Target, an endonuclease from Candidatus Uhrbacteria (possibly a single domain of it): MITVYALLSEFDGTLYIGMCKDLDRRLSEHNSGRNRSTKHKRPFRVILTETHPDFIVGRIREKWLKSGEGRRYIKQHAGIV

Starting binder, an antibody Fv: VH: EVQLVESGAEVVKPGASVKMSCKASGYTFTDYFMHWIKQTPGQGLEWIGAILPLFDVKSYTQKFKVKATLTSDKSSSTAYMQLSSLTSEDSAVYFCARFLSPSRRYFAYWGQGTSVTVSS VL: DIVMTQSPASLTVSLGQRATISCRASKSLLIEPKNYLHWYQQRPGQPPKLLIYLASKLESGVPARFNGSGSGTDFTLNIHPVEEEDAATYYCQHSYELPLTFGSGTKLEIK

Structure prediction before any mutation:
Amino acid sequence: MITVYALLSEFDGTLYIGMCKDLDRRLSEHNSGRNRSTKHKRPFRVILTETHPDFIVGRIREKWLKSGEGRRYIKQHAGIV
Amino acid sequence: EVQLVESGAEVVKPGASVKMSCKASGYTFTDYFMHWIKQTPGQGLEWIGAILPLFDVKSYTQKFKVKATLTSDKSSSTAYMQLSSLTSEDSAVYFCARFLSPSRRYFAYWGQGTSVTVSS
Amino acid sequence: DIVMTQSPASLTVSLGQRATISCRASKSLLIEPKNYLHWYQQRPGQPPKLLIYLASKLESGVPARFNGSGSGTDFTLNIHPVEEEDAATYYCQHSYELPLTFGSGTKLEIK
């Protein structure tokens, strides 16, 4: 099972979208500054998670979430929970 | 045109609480952090924290985590800051402010300031 | 927290001369190629107004006599020639990481 997720920067409100097998570890990596592309937007909060059966399905979904349509979807559904 | 309009001056007694407002217009209120900044003659400008209304996400400077509470009302495009257990050290002008954009993180828009005087 | 040290605390400059204000950060503010250091002007009774962003870029409507320079930890705001309307307090501020912090301010007076 693969988790596709969206993180919100608590610094500037931008979104980071990724996928992983262990979200708790991945979030800790982002928030400890171990990812160069995200370290200057720390801290991050998880605002969306989705479970997918495999890496292939997960990658397709991740790419869609990074698109303009996907980002609008996140704004609508992440705020609803 | 982006505008931030703050509530009026407050004179309050020590130990009380005060809640001030910042009404935003000219942009999509929920998409941007609203920042709060304290100004005193002796300590200059201090960043208190910020709130993103879309997800009700808040961030505070450690000094202000207990003192300040940030909230917002999406329907009225208004951000609020409450200060609790007031002392003379809380006497200041409080600004709301917004970055130019999420990626352009510098304060392009400011409210006019809310003066708070804590007087016994 | 990043400490922002401004100097001098105040200065008095003759009309038409140069005012130089220094800001030093306790940590480099550079995320290549940008320096996350900004300058604000504040006149009495008004909110701060953005003058310079990213160390050296002039905000729209700001006169060319304002010049920002520096990189990493050391930054300078120059005003030349100084005009009467420049009497104000100037603040540097970083947006490199949270919490955001400001310099203590420099009060400029014109004689």

Binder residues carry H: for the heavy chain or L: for the light chain, and residues without a prefix belong to the target. Numbering runs sequentially along each chain.

At the site, the target's loop residue Phe11 is surrounded by H:Phe33, H:Phe99, H:Arg105, L:Leu98 and L:Leu100. CDR-H2 covers the strand residues Leu8, Arg45 and Ile47 and reaches Lys75 on a helix, where H:Asp31 forms a salt bridge. L:Ile31 and L:Tyr96 lie against His40, whose backbone accepts a hydrogen bond from H:Arg105.

Every structure here is computed, and every effect reflects a prediction model's rating of the interface, not a measurement.

## Trial 1: H:F33Y and H:L54Y

What happens when tyrosine replaces both H:Phe33 in CDR-H1 and H:Leu54 in CDR-H2? Predicted affinity is far lower, and the starting design stays. The phenylalanine lay along Glu10 to Gly13, and the leucine against Lys75. With the tyrosines, the binder cannot be placed reliably. Added bulk or a buried hydroxyl could be responsible, but neither change can be singled out.

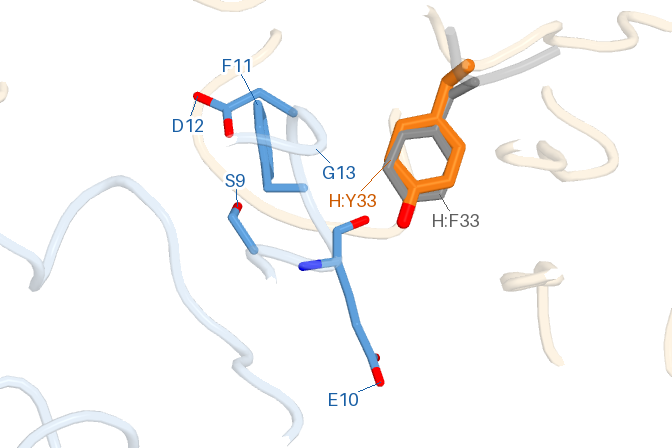
H:F33Y is shown with the old side chain in gray, the new one in orange, and target residues Ser9 to Gly13 in blue. These views use one predicted model apiece and draw its polar contacts as dashes; some don't hold up in repeat predictions, and the text doesn't count them.

## Trial 2: H:F55L and H:P102V

How does the binder fare with leucine at H:Phe55 in CDR-H2 and valine at H:Pro102 in CDR-H3? Its predicted affinity is much lower, so both changes are dropped. The phenylalanine spanned Leu8, Ile47, Ala78 and Gly79, while the proline only grazed Asp12 and Thr14. Leucine offers less nonpolar surface and valine frees the backbone, but the new complex is too uncertain to show whether either matters.

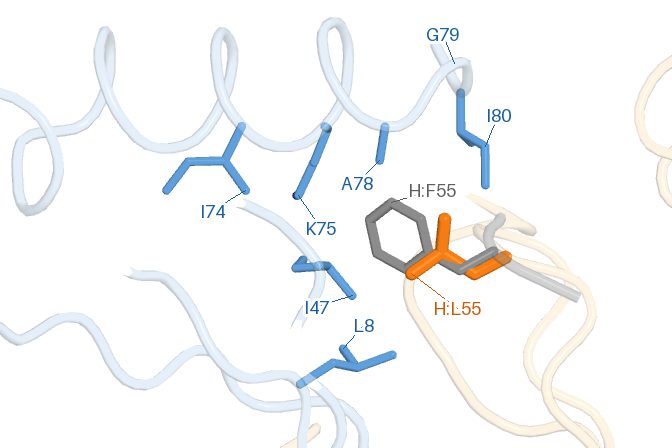
H:F55L is shown among target residues including Leu8, Ile47, Ala78 and Gly79.

## Trial 3: H:V57H

What does histidine do in place of H:Val57 in CDR-H2? This change alone makes predicted affinity far lower and is discarded. Valine sat against Leu8, Glu10 and Arg45, whereas histidine yields no trustworthy arrangement of the complex. A larger, polar ring may be a poor substitute for a compact nonpolar group here.

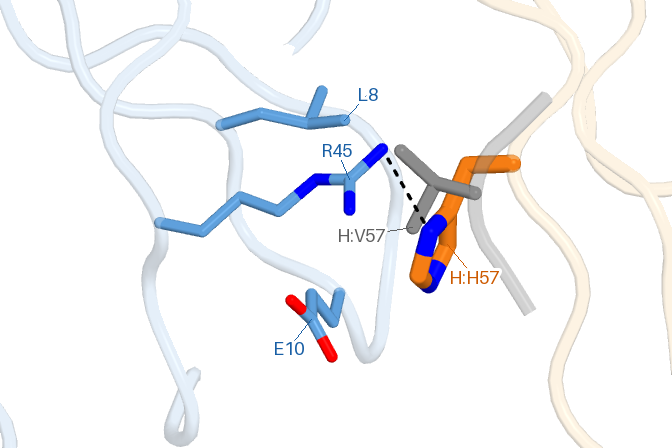
H:V57H appears beside target Leu8, Glu10 and Arg45.

## Trial 4: H:F55W and L:S95A

Suppose H:Phe55 grows to tryptophan while L:Ser95 in CDR-L3 becomes alanine: what follows? Predicted affinity is about the same, and the starting design remains. Tryptophan gives up Gly79, reaches Leu15, Ile74 and Lys75, and hydrogen-bonds to the Ala78 backbone. Alanine, like serine, only brushes Phe11. Elsewhere H:Pro102 settles against Asp12, but H:Phe33 loses Phe11 and L:Tyr96 loses His40, so gains and losses may cancel.

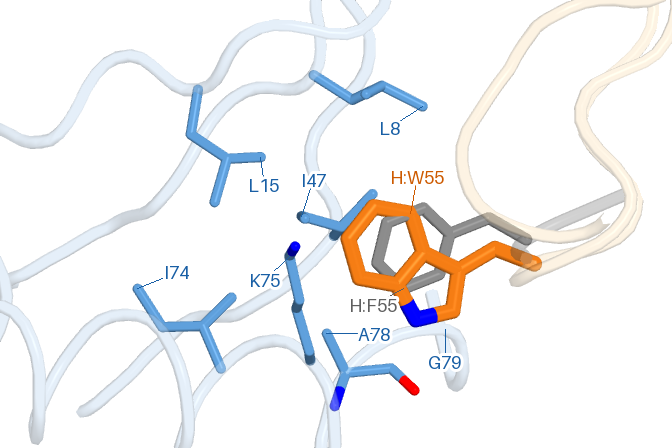
H:F55W is shown with target residues including Leu15, Ile74, Lys75 and Ala78.

## Trial 5: H:L52F and H:P102K

What about phenylalanine for H:Leu52 in CDR-H2, together with lysine for H:Pro102? Predicted affinity is higher, making this the best design so far. The ring keeps leucine's contact with Leu8 and extends to Gly13, where the absence of a side chain allows a close approach. Where proline hardly met the target, lysine lies against Gly13 and Thr14 and hydrogen-bonds to the Gly13 backbone.

H:Lys58 also gains a backbone hydrogen bond to Arg45, and L:Ser95 closes on Phe11, although H:Phe55 leaves Gly79. Either change, or both, could account for the improvement.

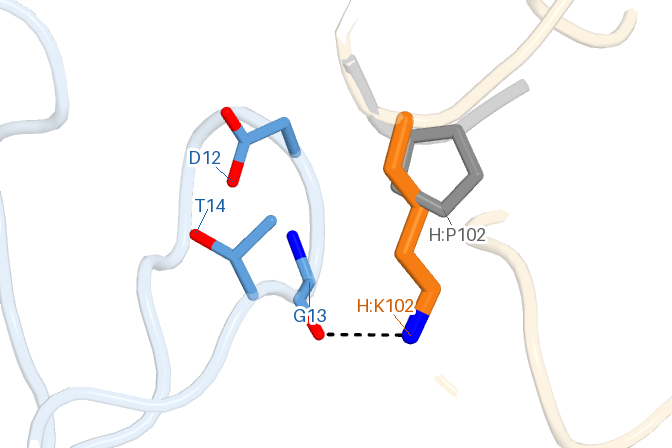
H:P102K is drawn next to target Asp12, Gly13 and Thr14.

## Trial 6: H:F33L

What comes of exchanging the ring of H:Phe33 for leucine? The result is higher predicted affinity, and the change joins the best design so far. Leucine still touches Phe11, Asp12 and Gly13 but no longer Glu10. No new contact explains the gain; perhaps a smaller nonpolar side chain fits more easily against this acidic loop.

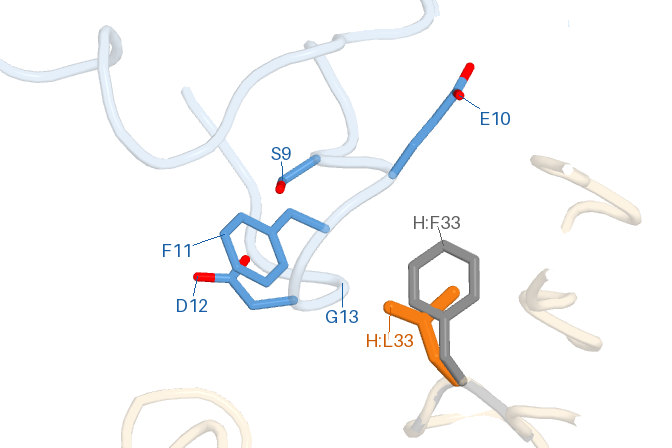
H:F33L is shown along the target stretch from Ser9 to Gly13.

## Trial 7: H:F99G and H:R105V

How does the interface respond when two CDR-H3 residues shrink, H:Phe99 to glycine and H:Arg105 to valine? Predicted affinity is lower, and neither change is kept. Glycine gives up the ring's contact with Phe11. Valine touches Phe11 and Asp12 but cannot make arginine's hydrogen bond to the His40 backbone.

Although H:Ser103 picks up Asp12, H:Leu33 loses Phe11, H:Lys102 loses Thr14, and the bond between H:Lys58 and Arg45 disappears. Together the changes seem to loosen the fit well beyond their own positions.

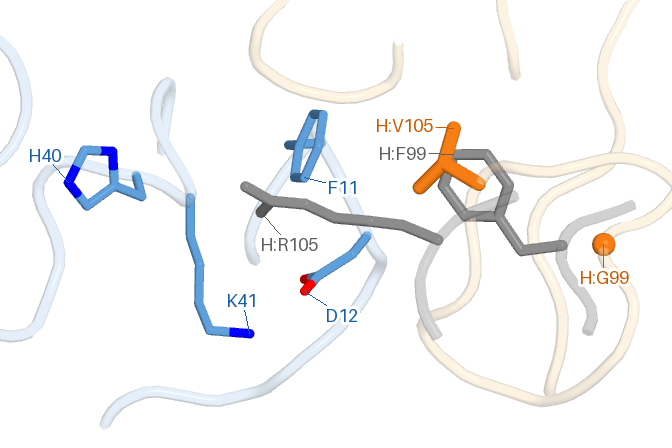
H:R105V and H:F99G appear with target Phe11, Asp12, His40 and Lys41.

## Trial 8: H:K102R

Does it matter if H:Lys102 becomes arginine, which has the same charge? It does: predicted affinity is lower, so lysine stays. In the best design so far, lysine's steady contact is with Thr14. Arginine keeps this but brings its positive charge close to Lys75. Its larger end group may be harder to accommodate, with repulsion adding to the cost.

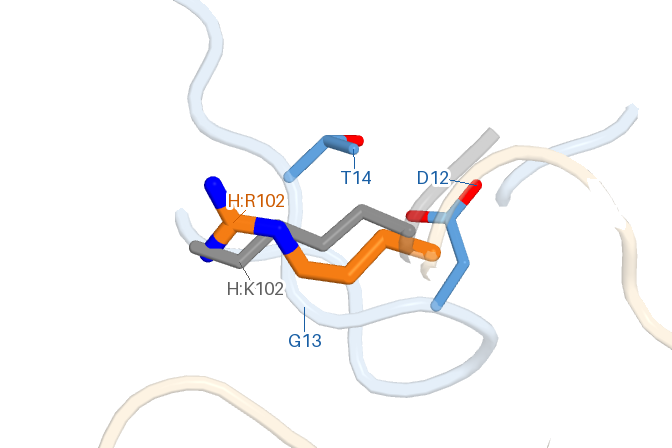
H:K102R is shown near target Asp12, Gly13 and Thr14.

## Trial 9: L:Y96F

What is the effect of removing the hydroxyl from L:Tyr96 in CDR-L3? Predicted affinity hardly moves, and tyrosine is retained. Phenylalanine rests on His40 just as tyrosine did, while H:Lys102 regains contact with Gly13. The ring appears sufficient for the His40 contact.

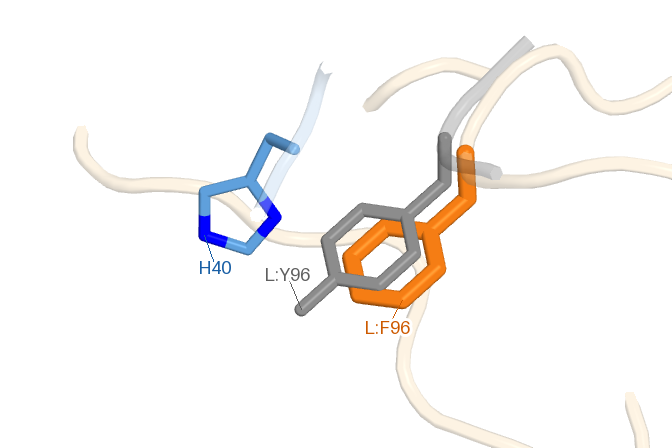
L:Y96F is drawn beside target His40.

## Trial 10: H:F52L and L:L100Q

What if H:Phe52 returns to leucine and L:Leu100 in CDR-L3 becomes glutamine? Predicted affinity is essentially unchanged, and the pair is not adopted. H:Leu52 holds Leu8 but loses Gly13, glutamine maintains the contact with Phe11, and H:Val57 slips off Arg45. This hints that lysine mattered more than phenylalanine in trial 5, although glutamine could be masking a loss.

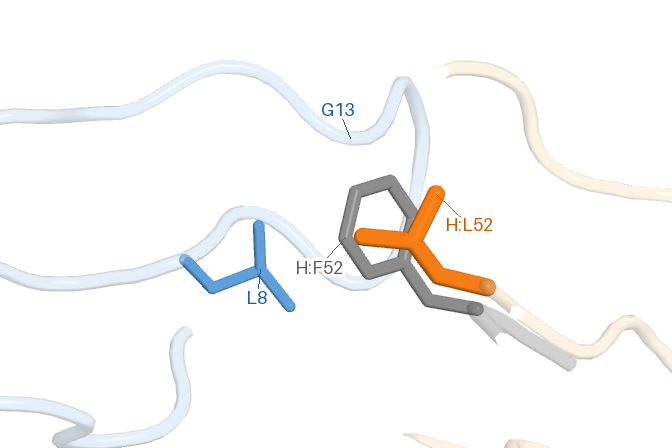
H:F52L is shown with target Leu8 and Gly13.

## Trial 11: H:F55W and H:K102Y

Where does tryptophan at H:Phe55 lead when paired with tyrosine at H:Lys102? It leads to lower predicted affinity, and both changes are set aside. The phenylalanine by now touches Leu8, Ile47, Lys75 and Ala78. Tryptophan adds Leu15, Ile74, Gly79 and a hydrogen bond to the Ala78 backbone, while tyrosine keeps lysine's contact with Thr14.

These contacts do not explain the decline. Since the tryptophan was part of a neutral pair in trial 4, suspicion falls on tyrosine, which, like arginine, is bulkier than lysine.

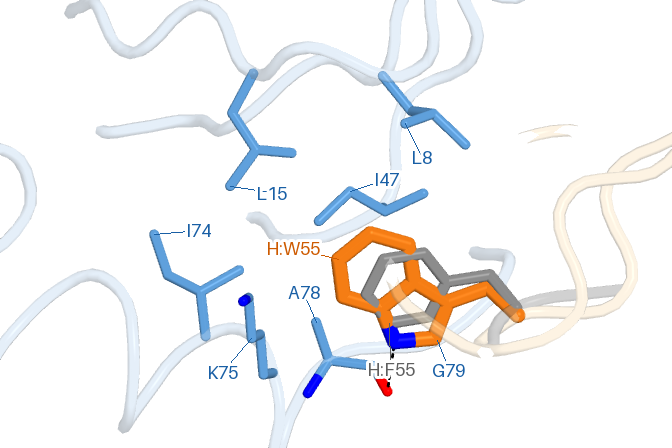
H:F55W appears among target residues including Leu8, Leu15, Ile74, Ala78 and Gly79.

## Trial 12: L:E97M

What happens when the charged L:Glu97 in CDR-L3 gives way to methionine? Predicted affinity stays about level, and glutamate remains. Both side chains only skim Phe11, so this position probably lies too near the edge for the exchange to matter.

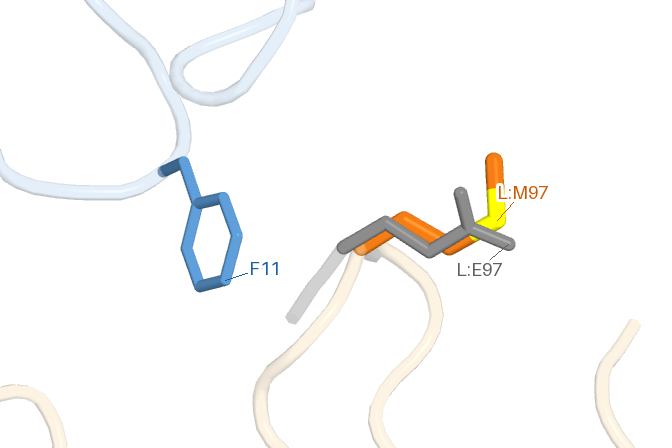
L:E97M is shown near target Phe11.

## Trial 13: H:V57N

How does asparagine, similar in size but polar, compare with H:Val57? It gives far lower predicted affinity and is rejected. Valine in the best design so far contacts Leu8, Glu10, Arg45 and Ile80. Asparagine has the same neighbours but meets Arg45 through a hydrogen bond.

Meanwhile the salt bridge from H:Asp31 to Lys75, the contact of H:Leu33 with Phe11, and the backbone bond from H:Lys58 to Arg45 all vanish. Taken with histidine in trial 3, this suggests that a polar group here costs more than a hydrogen bond repays.

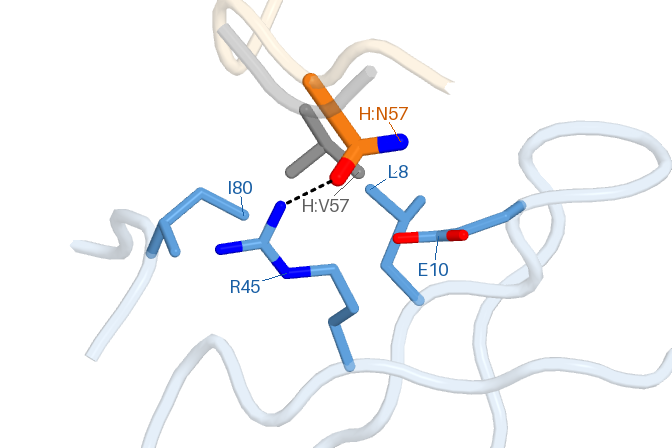
H:V57N is drawn with target Leu8, Glu10, Arg45 and Ile80.

## Trial 14: H:F52Y, H:L54N and L:Y96R

What do tyrosine at H:Phe52, asparagine at H:Leu54 and arginine at L:Tyr96 do together? They lower predicted affinity, and none is carried forward. The new tyrosine preserves the contacts with Leu8 and Gly13. Asparagine trades leucine's packing against Lys75 for a hydrogen bond to its backbone, and arginine only grazes Phe11 and His40, where the old ring lay against His40.

H:Phe55 gains Ile74 and H:Lys102 gains Gly13. The packing lost at Lys75 and His40 may outweigh this, though the three effects cannot be separated.

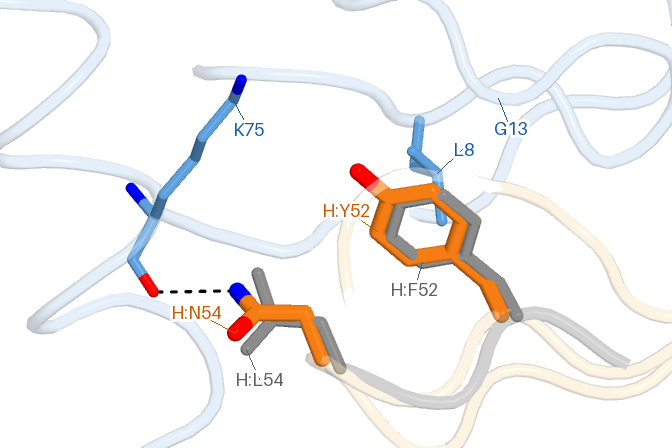
H:F52Y and H:L54N are shown with target Leu8, Gly13 and Lys75.

## Trial 15: H:L33F and H:L54S

What follows from restoring phenylalanine at H:Leu33 while H:Leu54 becomes serine? Predicted affinity is much lower, so both leucines stay. The ring touches Glu10 again, and serine makes no lasting contact where leucine met Lys75. H:Ser59 also loses Glu10, and L:Tyr96 loses His40. Trial 6 suggests that the ring carries some of the cost, and uncovering the nonpolar stem of Lys75 may add more.

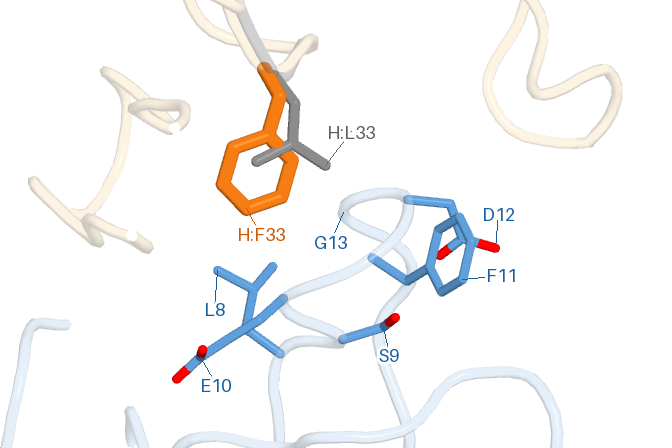
H:L33F appears alongside target residues Leu8 to Gly13.

## Trial 16: H:L54I, H:V57H and L:S95G

How does histidine at H:Val57 behave alongside isoleucine at H:Leu54 and glycine at L:Ser95? The combination has far lower predicted affinity and is dropped. Isoleucine still meets Lys75, glycine nearly loses Phe11, and histidine keeps valine's neighbours while hydrogen-bonding to Glu10. H:Phe55 shifts from Ala78 toward Leu15 and Ile74, and H:Arg105 gains Asp12.

As with asparagine in trial 13, H:Leu33 loses Phe11 and H:Lys58 loses its bond to Arg45. Histidine is the likeliest cause, since it was damaging alone in trial 3.

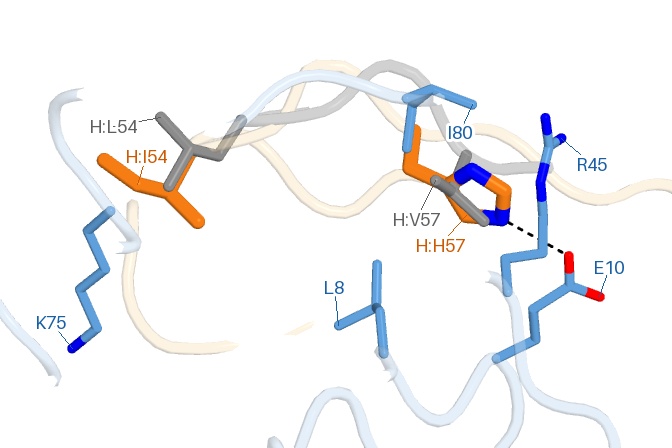
H:V57H and H:L54I are shown with target Leu8, Glu10, Arg45, Lys75 and Ile80.

## Trial 17: H:H35F

What does phenylalanine bring in place of H:His35 in CDR-H1? Predicted affinity is much the same, and histidine stays. Either ring makes only glancing contact with Phe11, which may be why the swap matters little. H:Lys102 picks up Gly13, with no evident benefit.

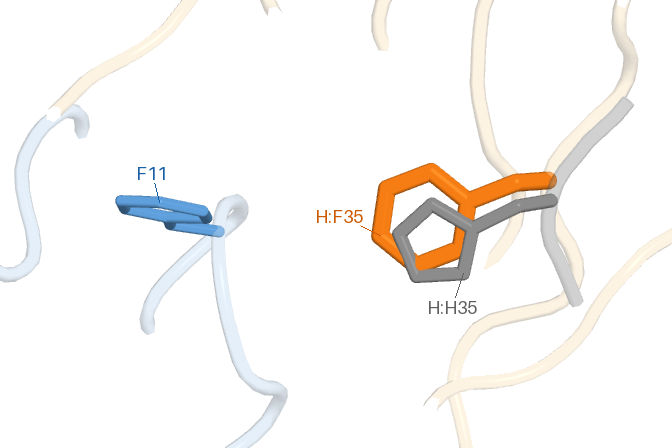
H:H35F is drawn near target Phe11.

## Trial 18: H:F99Y, H:L100R and H:Y106R

What happens in CDR-H3 when H:Phe99 becomes tyrosine and both H:Leu100 and H:Tyr106 become arginine? Predicted affinity is higher, and all three changes are kept. Where phenylalanine leaned on Phe11, tyrosine hydrogen-bonds to that residue's backbone, and H:Arg105 gains contact with Asp12.

The other two positions have no stable contact with the target before or after. The hydrogen bond is the most visible explanation, but the arginines could reshape the loop or attract Glu10 and Asp12 from a distance, so the credit belongs to the group.

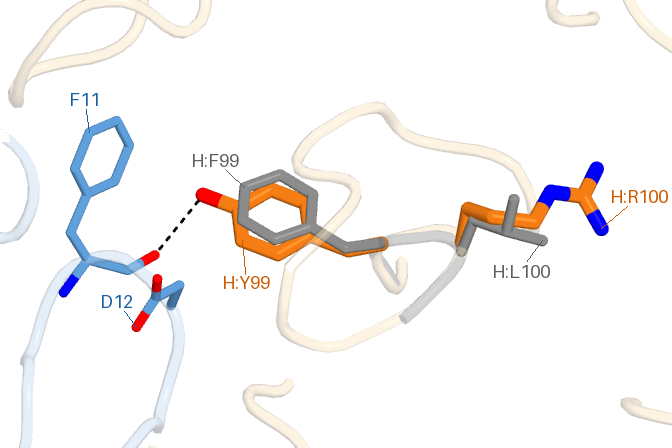
H:F99Y and H:L100R are shown with target Phe11 and Asp12.

## The resulting design

The design from trial 18 is the overall best, with a confidently modelled interface and far higher predicted affinity than the start. It carries H:F33L, H:L52F, H:F99Y, H:L100R, H:P102K and H:Y106R, and its light chain is unchanged.

Final sequence: VH: EVQLVESGAEVVKPGASVKMSCKASGYTFTDYLMHWIKQTPGQGLEWIGAIFPLFDVKSYTQKFKVKATLTSDKSSSTAYMQLSSLTSEDSAVYFCARYRSKSRRRFAYWGQGTSVTVSS VL: DIVMTQSPASLTVSLGQRATISCRASKSLLIEPKNYLHWYQQRPGQPPKLLIYLASKLESGVPARFNGSGSGTDFTLNIHPVEEEDAATYYCQHSYELPLTFGSGTKLEIK

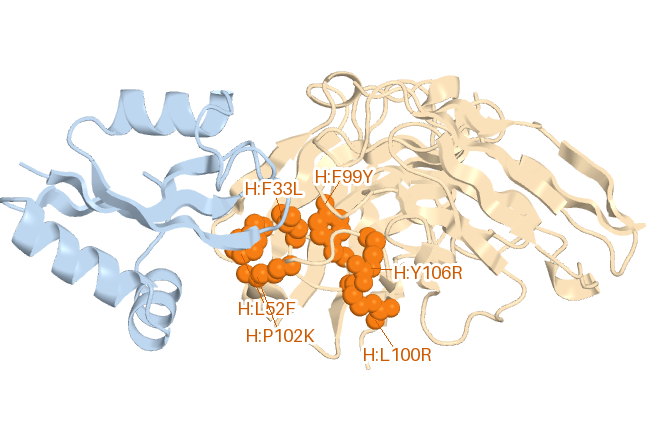
The whole final complex is shown with the target in pale blue, the binder in pale orange, and side chains that differ from the start as orange spheres.

## What does this target want?

Along Phe11 to Thr14, the predictions favor nonpolar packing combined with hydrogen bonds to the target's backbone. H:Leu33 is preferred to phenylalanine, and H:Lys102, which bonds to Gly13, is preferred to arginine. H:Tyr99 bonds to Phe11, though its support comes only in company with H:Arg100 and H:Arg106. H:Arg105, L:Leu98 and L:Leu100 surround Phe11, with the arginine also bonding to His40, which L:Ile31 touches.

Over Leu8, Ile47 and the neighbouring helix, the predictions favor a nonpolar CDR-H2. The clearest preference is for the small H:Val57, next to the backbone bond from H:Lys58 to Arg45. Combined changes also point to keeping an aromatic ring at H:Phe55 and an aliphatic side chain at H:Leu54, which meets Lys75 along with the acidic H:Asp31. H:Phe52 appears more tolerant, as do H:His35 and L:Glu97 at the margins.

The predictions argue against polar replacements for H:Val57, bulkier ones for H:Lys102, and shrinking H:99 and H:105 together. They favor an added hydrogen bond or a larger ring only when the rest of the interface stays in place, and even then extra contact does not guarantee higher predicted affinity.